Biochemist: The target is an archaeal transcriptional regulator of the Lrp/AsnC family, and the binder is a 73-residue miniprotein.

Target sequence: MTKHAFVLINVDIGTEKEILSELKKIPYIKEAWMVYGVYDMVVKIEADSLEQVKEAISSNIRKLEGVRNTLTLIPIEGFTS

Starting binder: SDETIYIDPHVKSDKVVDALVGPNASDETKDRLRRAFAENGLVGVNGRINLSSEEAFDAFAKVLKDFFRPKKF

Modelled complex:
């Protein structure tokens, strides 16, 4: 089962290109874009488990120099009736 | 600071919209994002975000890419 997450990232001014380059090295990151608006970057994560998703976010993305704050969106499987 | 929102069938689209655009965004900006979610089939009849398929994940990514990049409309 593929697990997904989207991470919106704010970074220190002038660090955008360096951080984008570092994101390419992180496992499970499939896409990353520089954007306008409240956030500087959007990252798409695809992994085999929620643990791998959390590892990419907590141990890698959030540890990068220049990352100020993140908003993480994690889809959870379910239904309502 | 760091925030995580789990998107399950109970989360309302307004919570996701408010997190993405910030508390001070105009009503027009919020409505534009709400419309983008709805037009891409991501909002159920009860106003909640539905991310239950690979197609929905792709649509969600498309909405984020379209919304946060500069666009001339």
């Amino acid at each position: 089962m593929t697990k997904h997450a989207f991470v919106l990232i704010n970074v220190d001014i002038g660090t955008e290109k360096e951080i984008l380059s570092e994101l390419k090295k992180i496992p499970y990151i499939k896409e990353a874009w520089m954007v306008y608006g409240v956030y500087d970057m959007v990252v798409k994560i695809e992994a085999d488990s929620l643990e791998q998703v959390k590892e990419a976010i907590s141990s890698n993305i959030r540890k990068l120099e220049g990352v100020r704050n993140t908003l993480t969106l994690i889809p959870i499987e379910g239904f309502t009736s | 600071s760091d925030e995580t929102i789990y998107i399950d069938p109970h989360v309302k689209s307004d919570k996701v919209v408010d997190a993405l655009v910030g508390p001070n965004a105009s009503d027009e900006t919020k409505d534009r994002l709400r419309r983008a979610f709805a037009e891409n089939g991501l909002v159920g009849v009860n106003g909640r975000i539905n991310l239950s398929s690979e197609e929905a994940f792709d649509a969600f990514a498309k909405v984020l890419k379209d919304f946060f990049r500069p666009k001339k409309f």

Where do they meet?

Structural biologist: The binder's first strand pairs with the target's edge strand, from Thr70 onward, while its third helix covers the sheet around target Phe6. All structures and effects on binding here are a model's presumably sensible estimates, and none is measured. Replaced residues are always the binder's, and their partners the target's.

Biochemist: What happens with Asp2 to Asn, Ile5 to Trp and Glu54 to Asn?

Structural biologist: Asp2 forms a salt bridge with Arg62, Ile5 rests against Leu71 and Leu73, and Glu54 hydrogen-bonds to His4. The predicted effect is negative. The salt bridge goes, Trp5 misses Leu71, and the shorter Asn54 hardly reaches His4. Any of these could contribute.

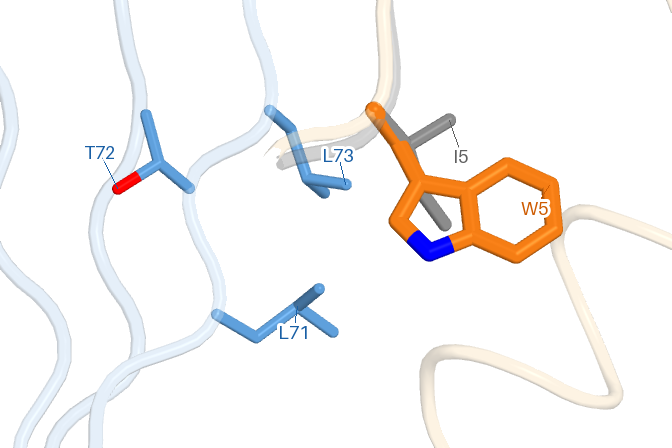
Ile5 to Trp near target Leu71, Thr72 and Leu73, with the old side chain gray, the new one orange and target residues blue. Throughout, dashed lines are the polar contacts of just the one model drawn; the description keeps to bonds found in a majority of the models.

Biochemist: What about Asp2 to Asn with Ile5 to Ala and Lys65 to Glu?

Structural biologist: Lys65 pairs with Glu31 and lies against Trp33. This variant is computed to be strongly unfavorable, with no reliable binding arrangement. Plausibly Glu65 repels Glu31, while alanine leaves the target's leucines poorly covered.

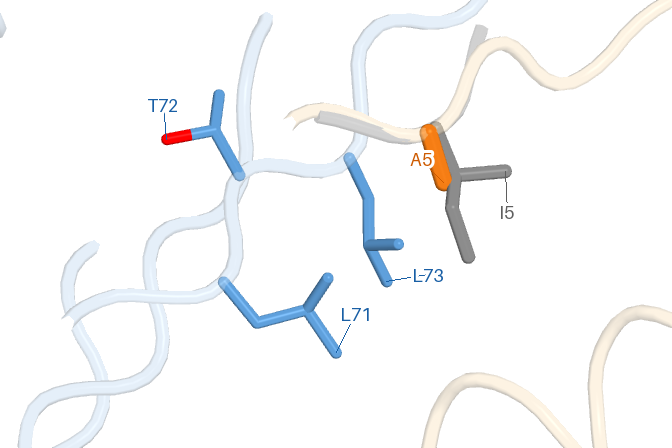
Ile5 to Ala, with target Leu71, Thr72 and Leu73.

Biochemist: And Ile5 to Thr, Phe60 to Ile and Lys65 to Ile?

Structural biologist: Phe60 spans target Phe6 and Leu73. Together the replacements are computed to be unfavorable. Ile60 reaches only Phe6, Thr5 loses Leu71, and Ile65 keeps Trp33 but cannot form a salt bridge. Thinner hydrophobic cover and the missing charge are both suspects.

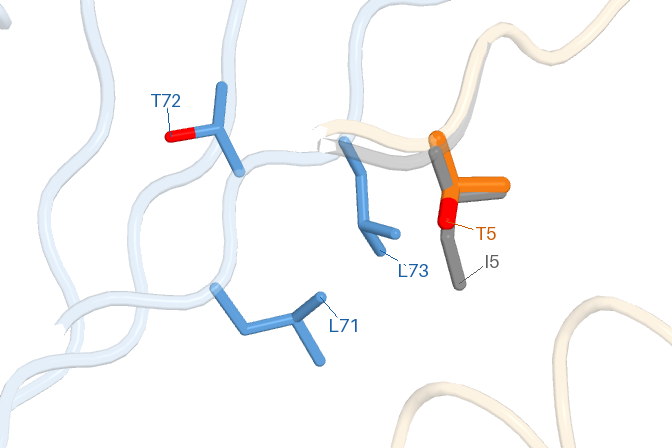
Ile5 to Thr, beside target Leu71, Thr72 and Leu73.

Biochemist: Suppose Ile5 to Thr comes with Val21 to Ala and Glu54 to Ala?

Structural biologist: Val21 only grazes Val38, whereas Ile5 and Glu54 have the firmer contacts already described. The predicted effect is negative. Ala21 still grazes Val38, but Ala54 abandons His4, and Thr5 brings a hydroxyl to a greasy surface, which may be costly.

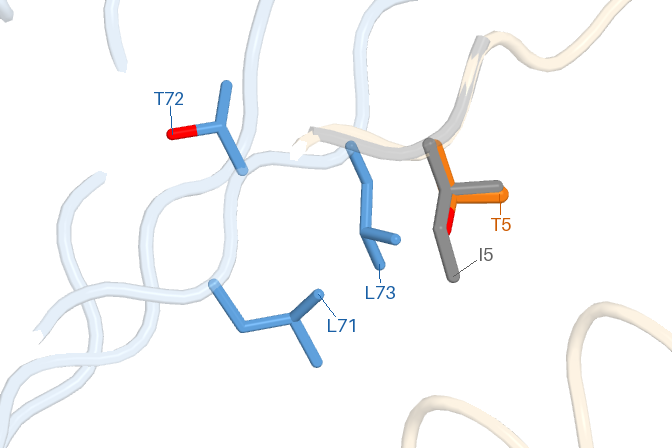
Ile5 to Thr in this variant, with target Leu71, Thr72 and Leu73.

Biochemist: What does Glu54 to Gln do alone?

Structural biologist: It alters the hydrogen-bond partner of His4, and the predicted effect is neutral, so the starting design remains the current lead. Glutamine has the same reach and keeps the bond, suggesting that the charge is dispensable.

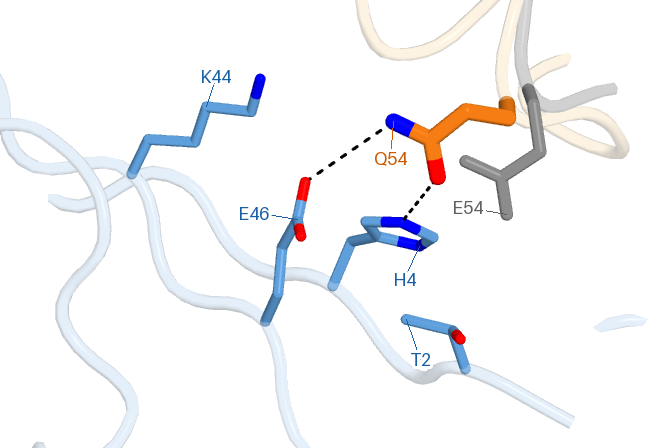
Glu54 to Gln among target Thr2, His4, Lys44 and Glu46.

Biochemist: How about Thr4 to Asp, Ile7 to Lys and Leu20 to Lys?

Structural biologist: Thr4 touches Thr72 and Ile74, Ile7 touches Leu73, and Leu20 meets Leu8. The predicted effect is strongly negative, and the model finds no convincing complex. Charges on these largely nonpolar surfaces would probably have to shed water without finding partners.

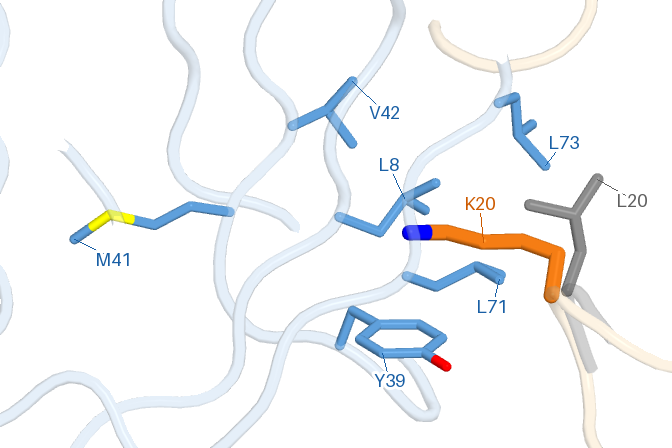
Leu20 to Lys, overlaid on the current lead's pose, near target Leu8, Tyr39, Val42 and Leu73.

Biochemist: And Glu3 to Gln, Thr4 to Val and His10 to Glu?

Structural biologist: Glu3 bonds to Thr70 and Thr72 through its backbone and touches Leu71, Thr4 lies on Thr72 and Ile74, and His10 meets Thr80. The combination is computed to be favorable and becomes the current lead. The contacts are unchanged, so they don't explain the gain. Valine may suit Ile74 better than polar threonine, but its share isn't isolated.

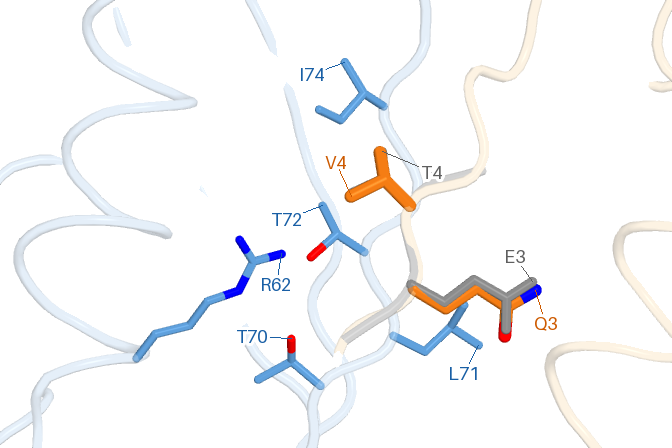
Glu3 to Gln and Thr4 to Val, along target Thr70, Leu71, Thr72 and Ile74.

Biochemist: What comes of Phe68 to Trp, Pro70 to Tyr and Lys71 to Ile?

Structural biologist: Phe68 sits against Leu8 and Val35, with a backbone bond to Tyr36. In the current lead, Pro70 touches Trp33, and Lys71 runs along Met34 to Tyr36, bonding to Met34's backbone. The predicted effect is strongly negative. Trp68 reaches Val42, but both backbone bonds vanish, Tyr70 has no stable partner and Ile71 merely brushes Tyr36. The binder's tail seems to be dislodged.

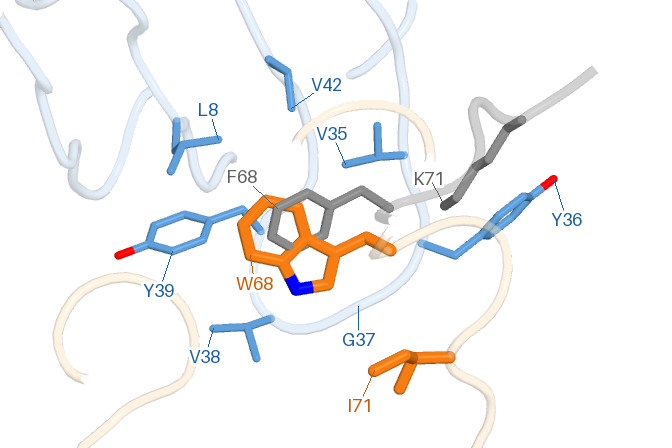
Phe68 to Trp and Lys71 to Ile, around target Leu8, Val35, Tyr36 and Val42.

Biochemist: What of Asp2 to Leu, Ile7 to Tyr and Phe68 to Leu?

Structural biologist: Their partners include Arg62 and Thr70, Leu73, and Leu8 and Val35, respectively. This set is computed to be highly unfavorable, leaving the binder's placement uncertain. Leu2 lacks a polar side chain for Thr70, Tyr7 may crowd the strand, and Leu68 may underfill its site.

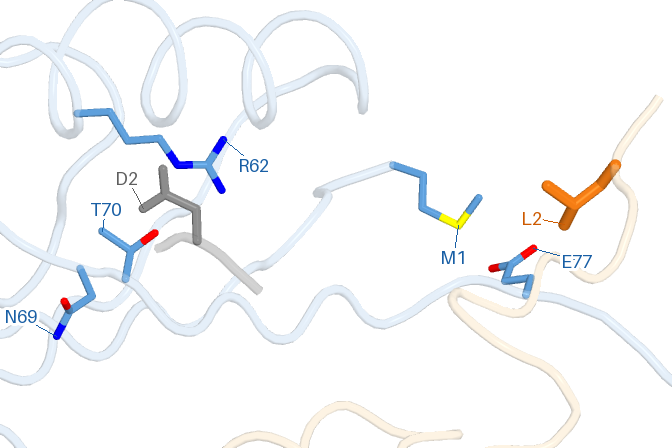
Asp2 to Leu, superimposed on the current lead's pose, near target Arg62, Asn69 and Thr70.

Biochemist: And Asp2 to Gly, Tyr6 to Phe and Asp8 to Asn?

Structural biologist: Asp2 engages Arg62 and Thr70, Tyr6 covers Ile74 and Ile76, and Asp8 touches Ile76. Here the predicted effect is negative. The binder's Phe6 and Asn8 keep their contacts, but Gly2 loses the salt bridge and hydrogen bonds, and binder Ile7 slips off Leu73. Flexible glycine may loosen the strand.

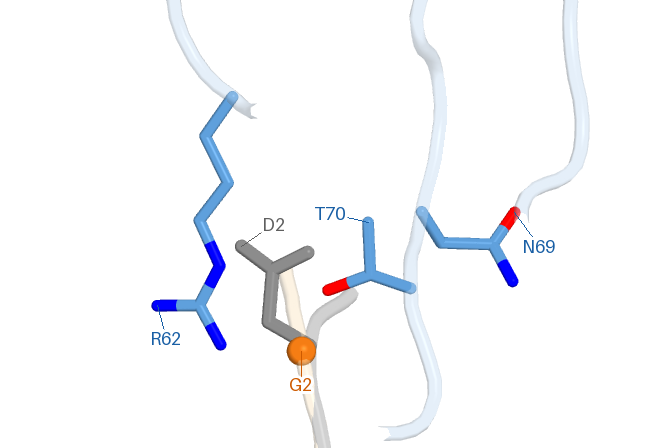
Asp2 to Gly, with target Arg62, Asn69 and Thr70.

Biochemist: How does Ile5 to Val fare with Glu10 to Lys and Pro70 to Lys?

Structural biologist: The old residues touch Leu71 and Leu73, Thr80, and Trp33, respectively. The predicted effect is negligible, and the current lead stays. Val5 keeps Leu73 and the strand pairing, while neither lysine makes a firm contact. The Leu71, Thr80 and Trp33 contacts therefore look expendable at these positions.

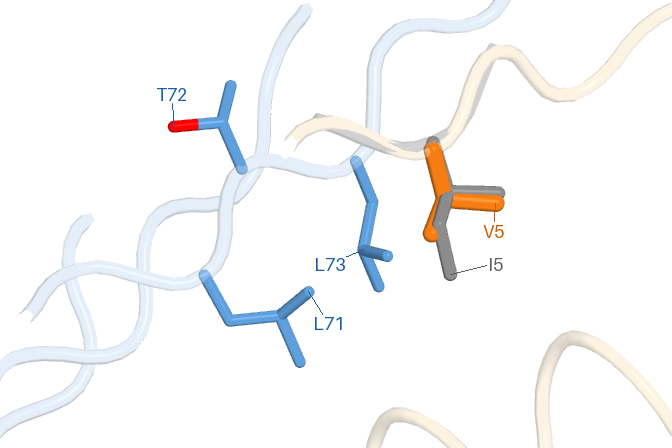
Ile5 to Val, next to target Leu71, Thr72 and Leu73.

Biochemist: What about Ala61 to Met alone?

Structural biologist: In the current lead, Ala61 scarcely reaches target Phe6 and Lys44. The replacement is computed to be favorable and is carried forward. Met61 contacts Phe6, Glu31, Val42 and Lys44, and binder Phe57 now touches Phe6 too. The long, flexible side chain apparently fills space that alanine leaves empty.

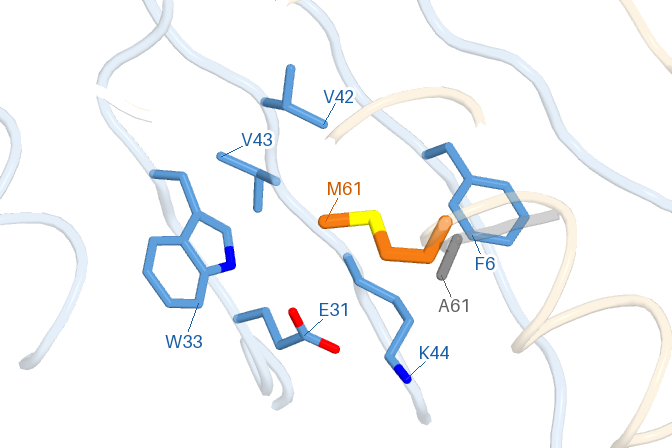
Ala61 to Met among target Phe6, Glu31, Val42 and Lys44.

Biochemist: Then Met61 to Glu?

Structural biologist: That exchanges the side chain lying across Phe6, Glu31, Val42 and Lys44, with a negative predicted effect. Glu61 forms a salt bridge with Lys44, but binder Asp58 loses its own. Glu61 also misses Val42 and sits near the like-charged Glu31. Nonpolar filling seems worth more here than a relocated ion pair.

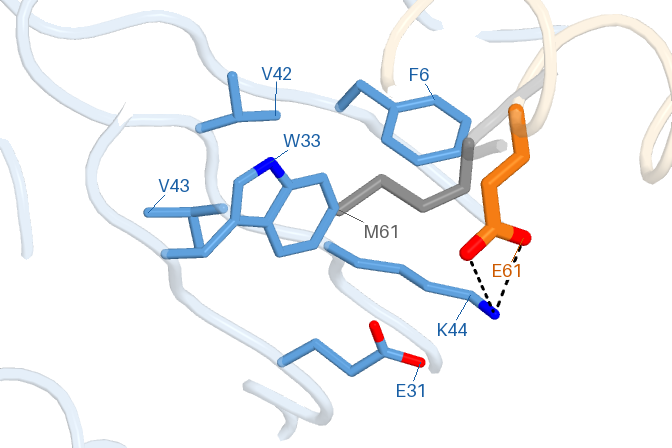
Met61 to Glu, with target Phe6, Glu31, Val42 and Lys44.

Biochemist: What happens with Pro9 to Lys, Glu54 to Gln and Arg69 to Ile?

Structural biologist: Pro9 touches Gly78, and Arg69 lies against Tyr36, bonding to its backbone. Glu54 holds His4 but is now close to Glu46. The predicted effect is positive, making this the current lead. Gln54 keeps His4 without the repulsion, Ile69 retains Tyr36, Lys9 only skims Gly78, and binder Tyr6 gains target Lys54. Charge relief may help, although Gln54 alone was neutral earlier, so the credit is uncertain.

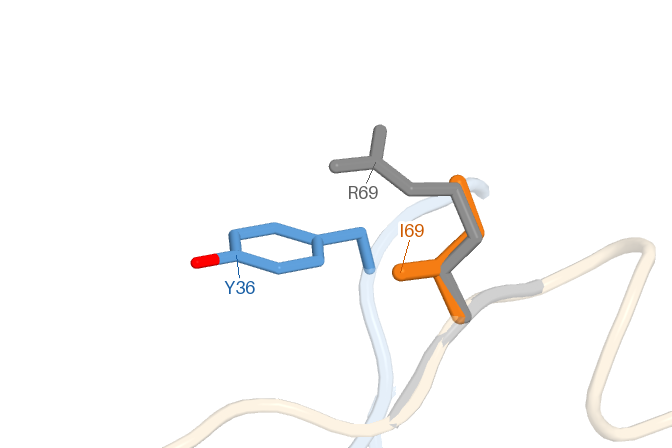
Arg69 to Ile beside target Tyr36.

Biochemist: And Phe57 to Leu, Met61 to Ile and Ile69 to Thr?

Structural biologist: Phe57 covers His4, Phe6 and Pro75, Met61 lies across the sheet, and Ile69 holds Tyr36. The variant is computed to be very unfavorable. Leu57 keeps its partners, but Ile61 misses Glu31 and Thr69 loses the backbone bond. Binder Gln54 also releases His4, and binder Leu64 leaves Phe6, suggesting that the helix seats less well.

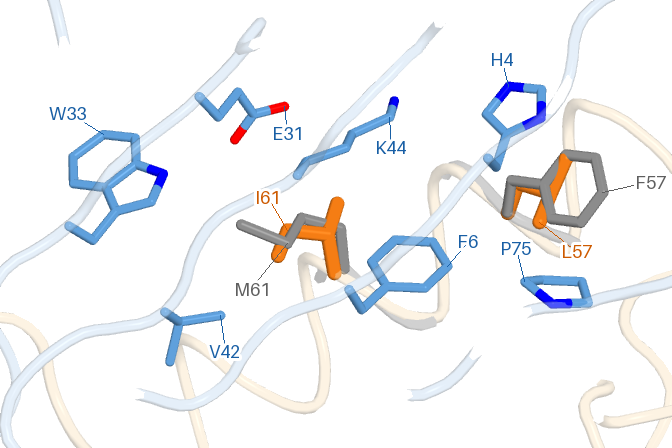
Met61 to Ile and Phe57 to Leu, over target His4, Phe6, Val42, Lys44 and Pro75.

Biochemist: What does Asp2 to His do alone?

Structural biologist: Asp2 has its salt bridge to Arg62 and hydrogen bonds to Thr70. The predicted effect is neutral, so aspartate stays. His2 gives up the salt bridge but still touches Arg62, keeps the Thr70 bonds and adds Asn69, while binder Ser1 bonds to Arg68's backbone. These gains may offset the lost charge.

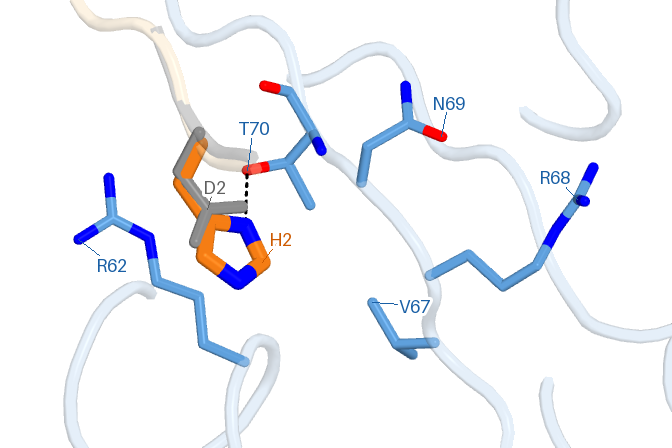
Asp2 to His near target Arg62, Arg68, Asn69 and Thr70.

Biochemist: How about Ala19 to Val, Lys65 to Gln and Pro70 to Val?

Structural biologist: Ala19 touches Leu71, Lys65 pairs with Glu31, and both Lys65 and Pro70 meet Trp33. The predicted effect is severely negative, and no dependable complex emerges. Since Pro70 was replaced earlier without evident cost, the lost salt bridge or crowding by Val19 seems likelier to matter.

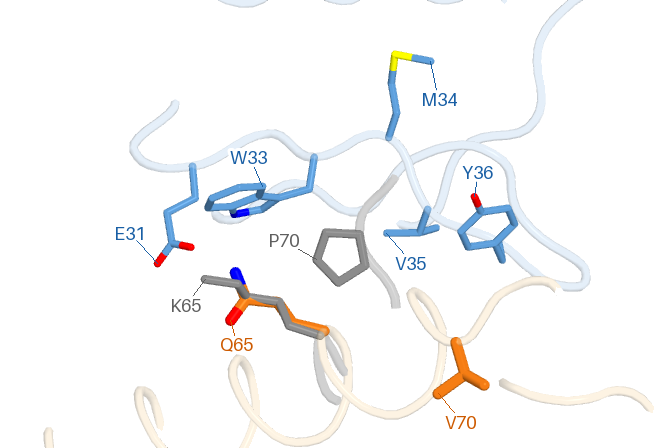
Pro70 to Val and Lys65 to Gln, mapped onto the current lead's pose, near target Glu31 and Trp33.

Biochemist: And Ile7 to Ser, Phe60 to Met and Lys71 to Phe?

Structural biologist: Ile7 and Phe60 share Leu73, and Lys71 follows Met34 to Tyr36. These are computed to be strongly unfavorable, and the model cannot place the binder with confidence. Serine and methionine may leave Leu73 poorly covered, while Phe71 could disturb the tail.

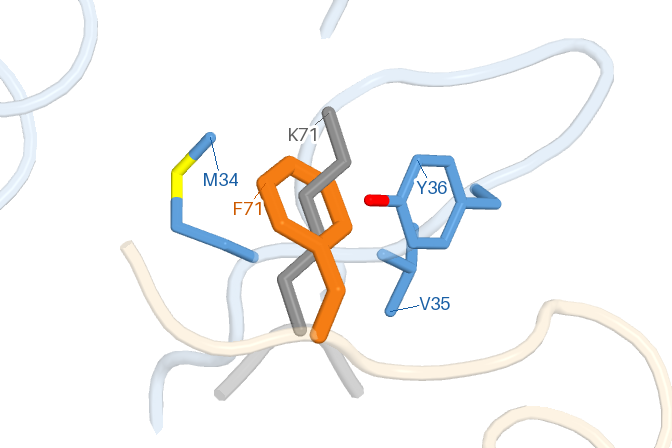
Lys71 to Phe, with target Met34, Val35 and Tyr36.

Biochemist: What about Gln3 to Leu, Ile7 to Leu and Phe68 to Trp?

Structural biologist: Gln3 touches Leu71, Ile7 touches Leu73, and Phe68 now nestles among Leu8, Val35 and Tyr39. The predicted effect is strongly negative. Both leucines keep the strand pairing. Trp68 gains Gly37 and Val42 but loses Tyr39 and, again, the backbone bond to Tyr36. The larger ring may displace the tail, though it never appears alone.

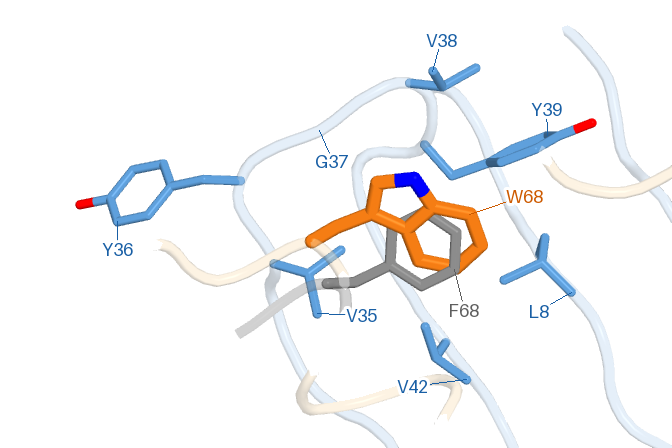
Phe68 to Trp among target Leu8, Val35, Tyr36, Tyr39 and Val42.

Biochemist: Which design is best overall?

Structural biologist: The current lead, carrying Gln3, Val4, Lys9, Glu10, Gln54, Met61 and Ile69. It is computed to be far more favorable than the start, with a confidently modelled interface.

Final binder: SDQVIYIDKEVKSDKVVDALVGPNASDETKDRLRRAFAENGLVGVNGRINLSSQEAFDAFMKVLKDFFIPKKF

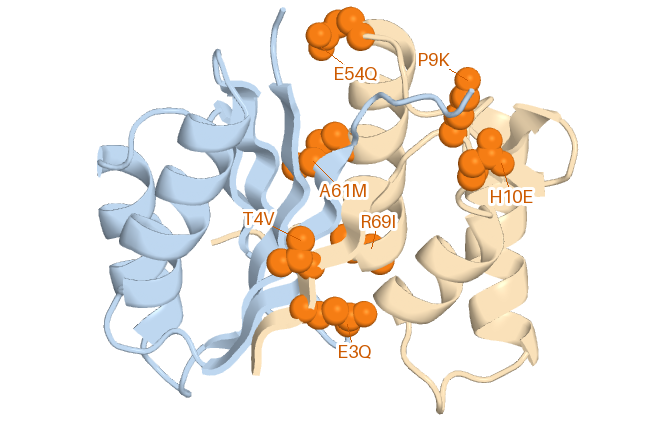
The final complex, with the target pale blue, the binder pale orange and side chains that differ from the start as orange spheres.

Biochemist: So what does this target want from a binder?

Structural biologist: The predictions favor a strand paired along target Thr70 to Ile76, with branched hydrophobic residues at binder positions 4, 5 and 7, and a hydrogen-bonding aspartate or histidine at 2. On the binder's helix, they favor Phe57, Phe60 and a long, nonpolar Met61 over target Phe6, glutamine or glutamate at 54 for target His4, and Lys65 opposite target Glu31. Binder Phe68, Ile69 and Lys71 preserve the backbone bonds to target Tyr36 and Met34.

They disfavor glutamate at binder position 61. Less certainly, because these replacements come in groups, they argue against charges at 4, 7 and 20, small or polar residues at 5 and 7, glycine at 2, losing the lysine at 65, and tryptophan at 68.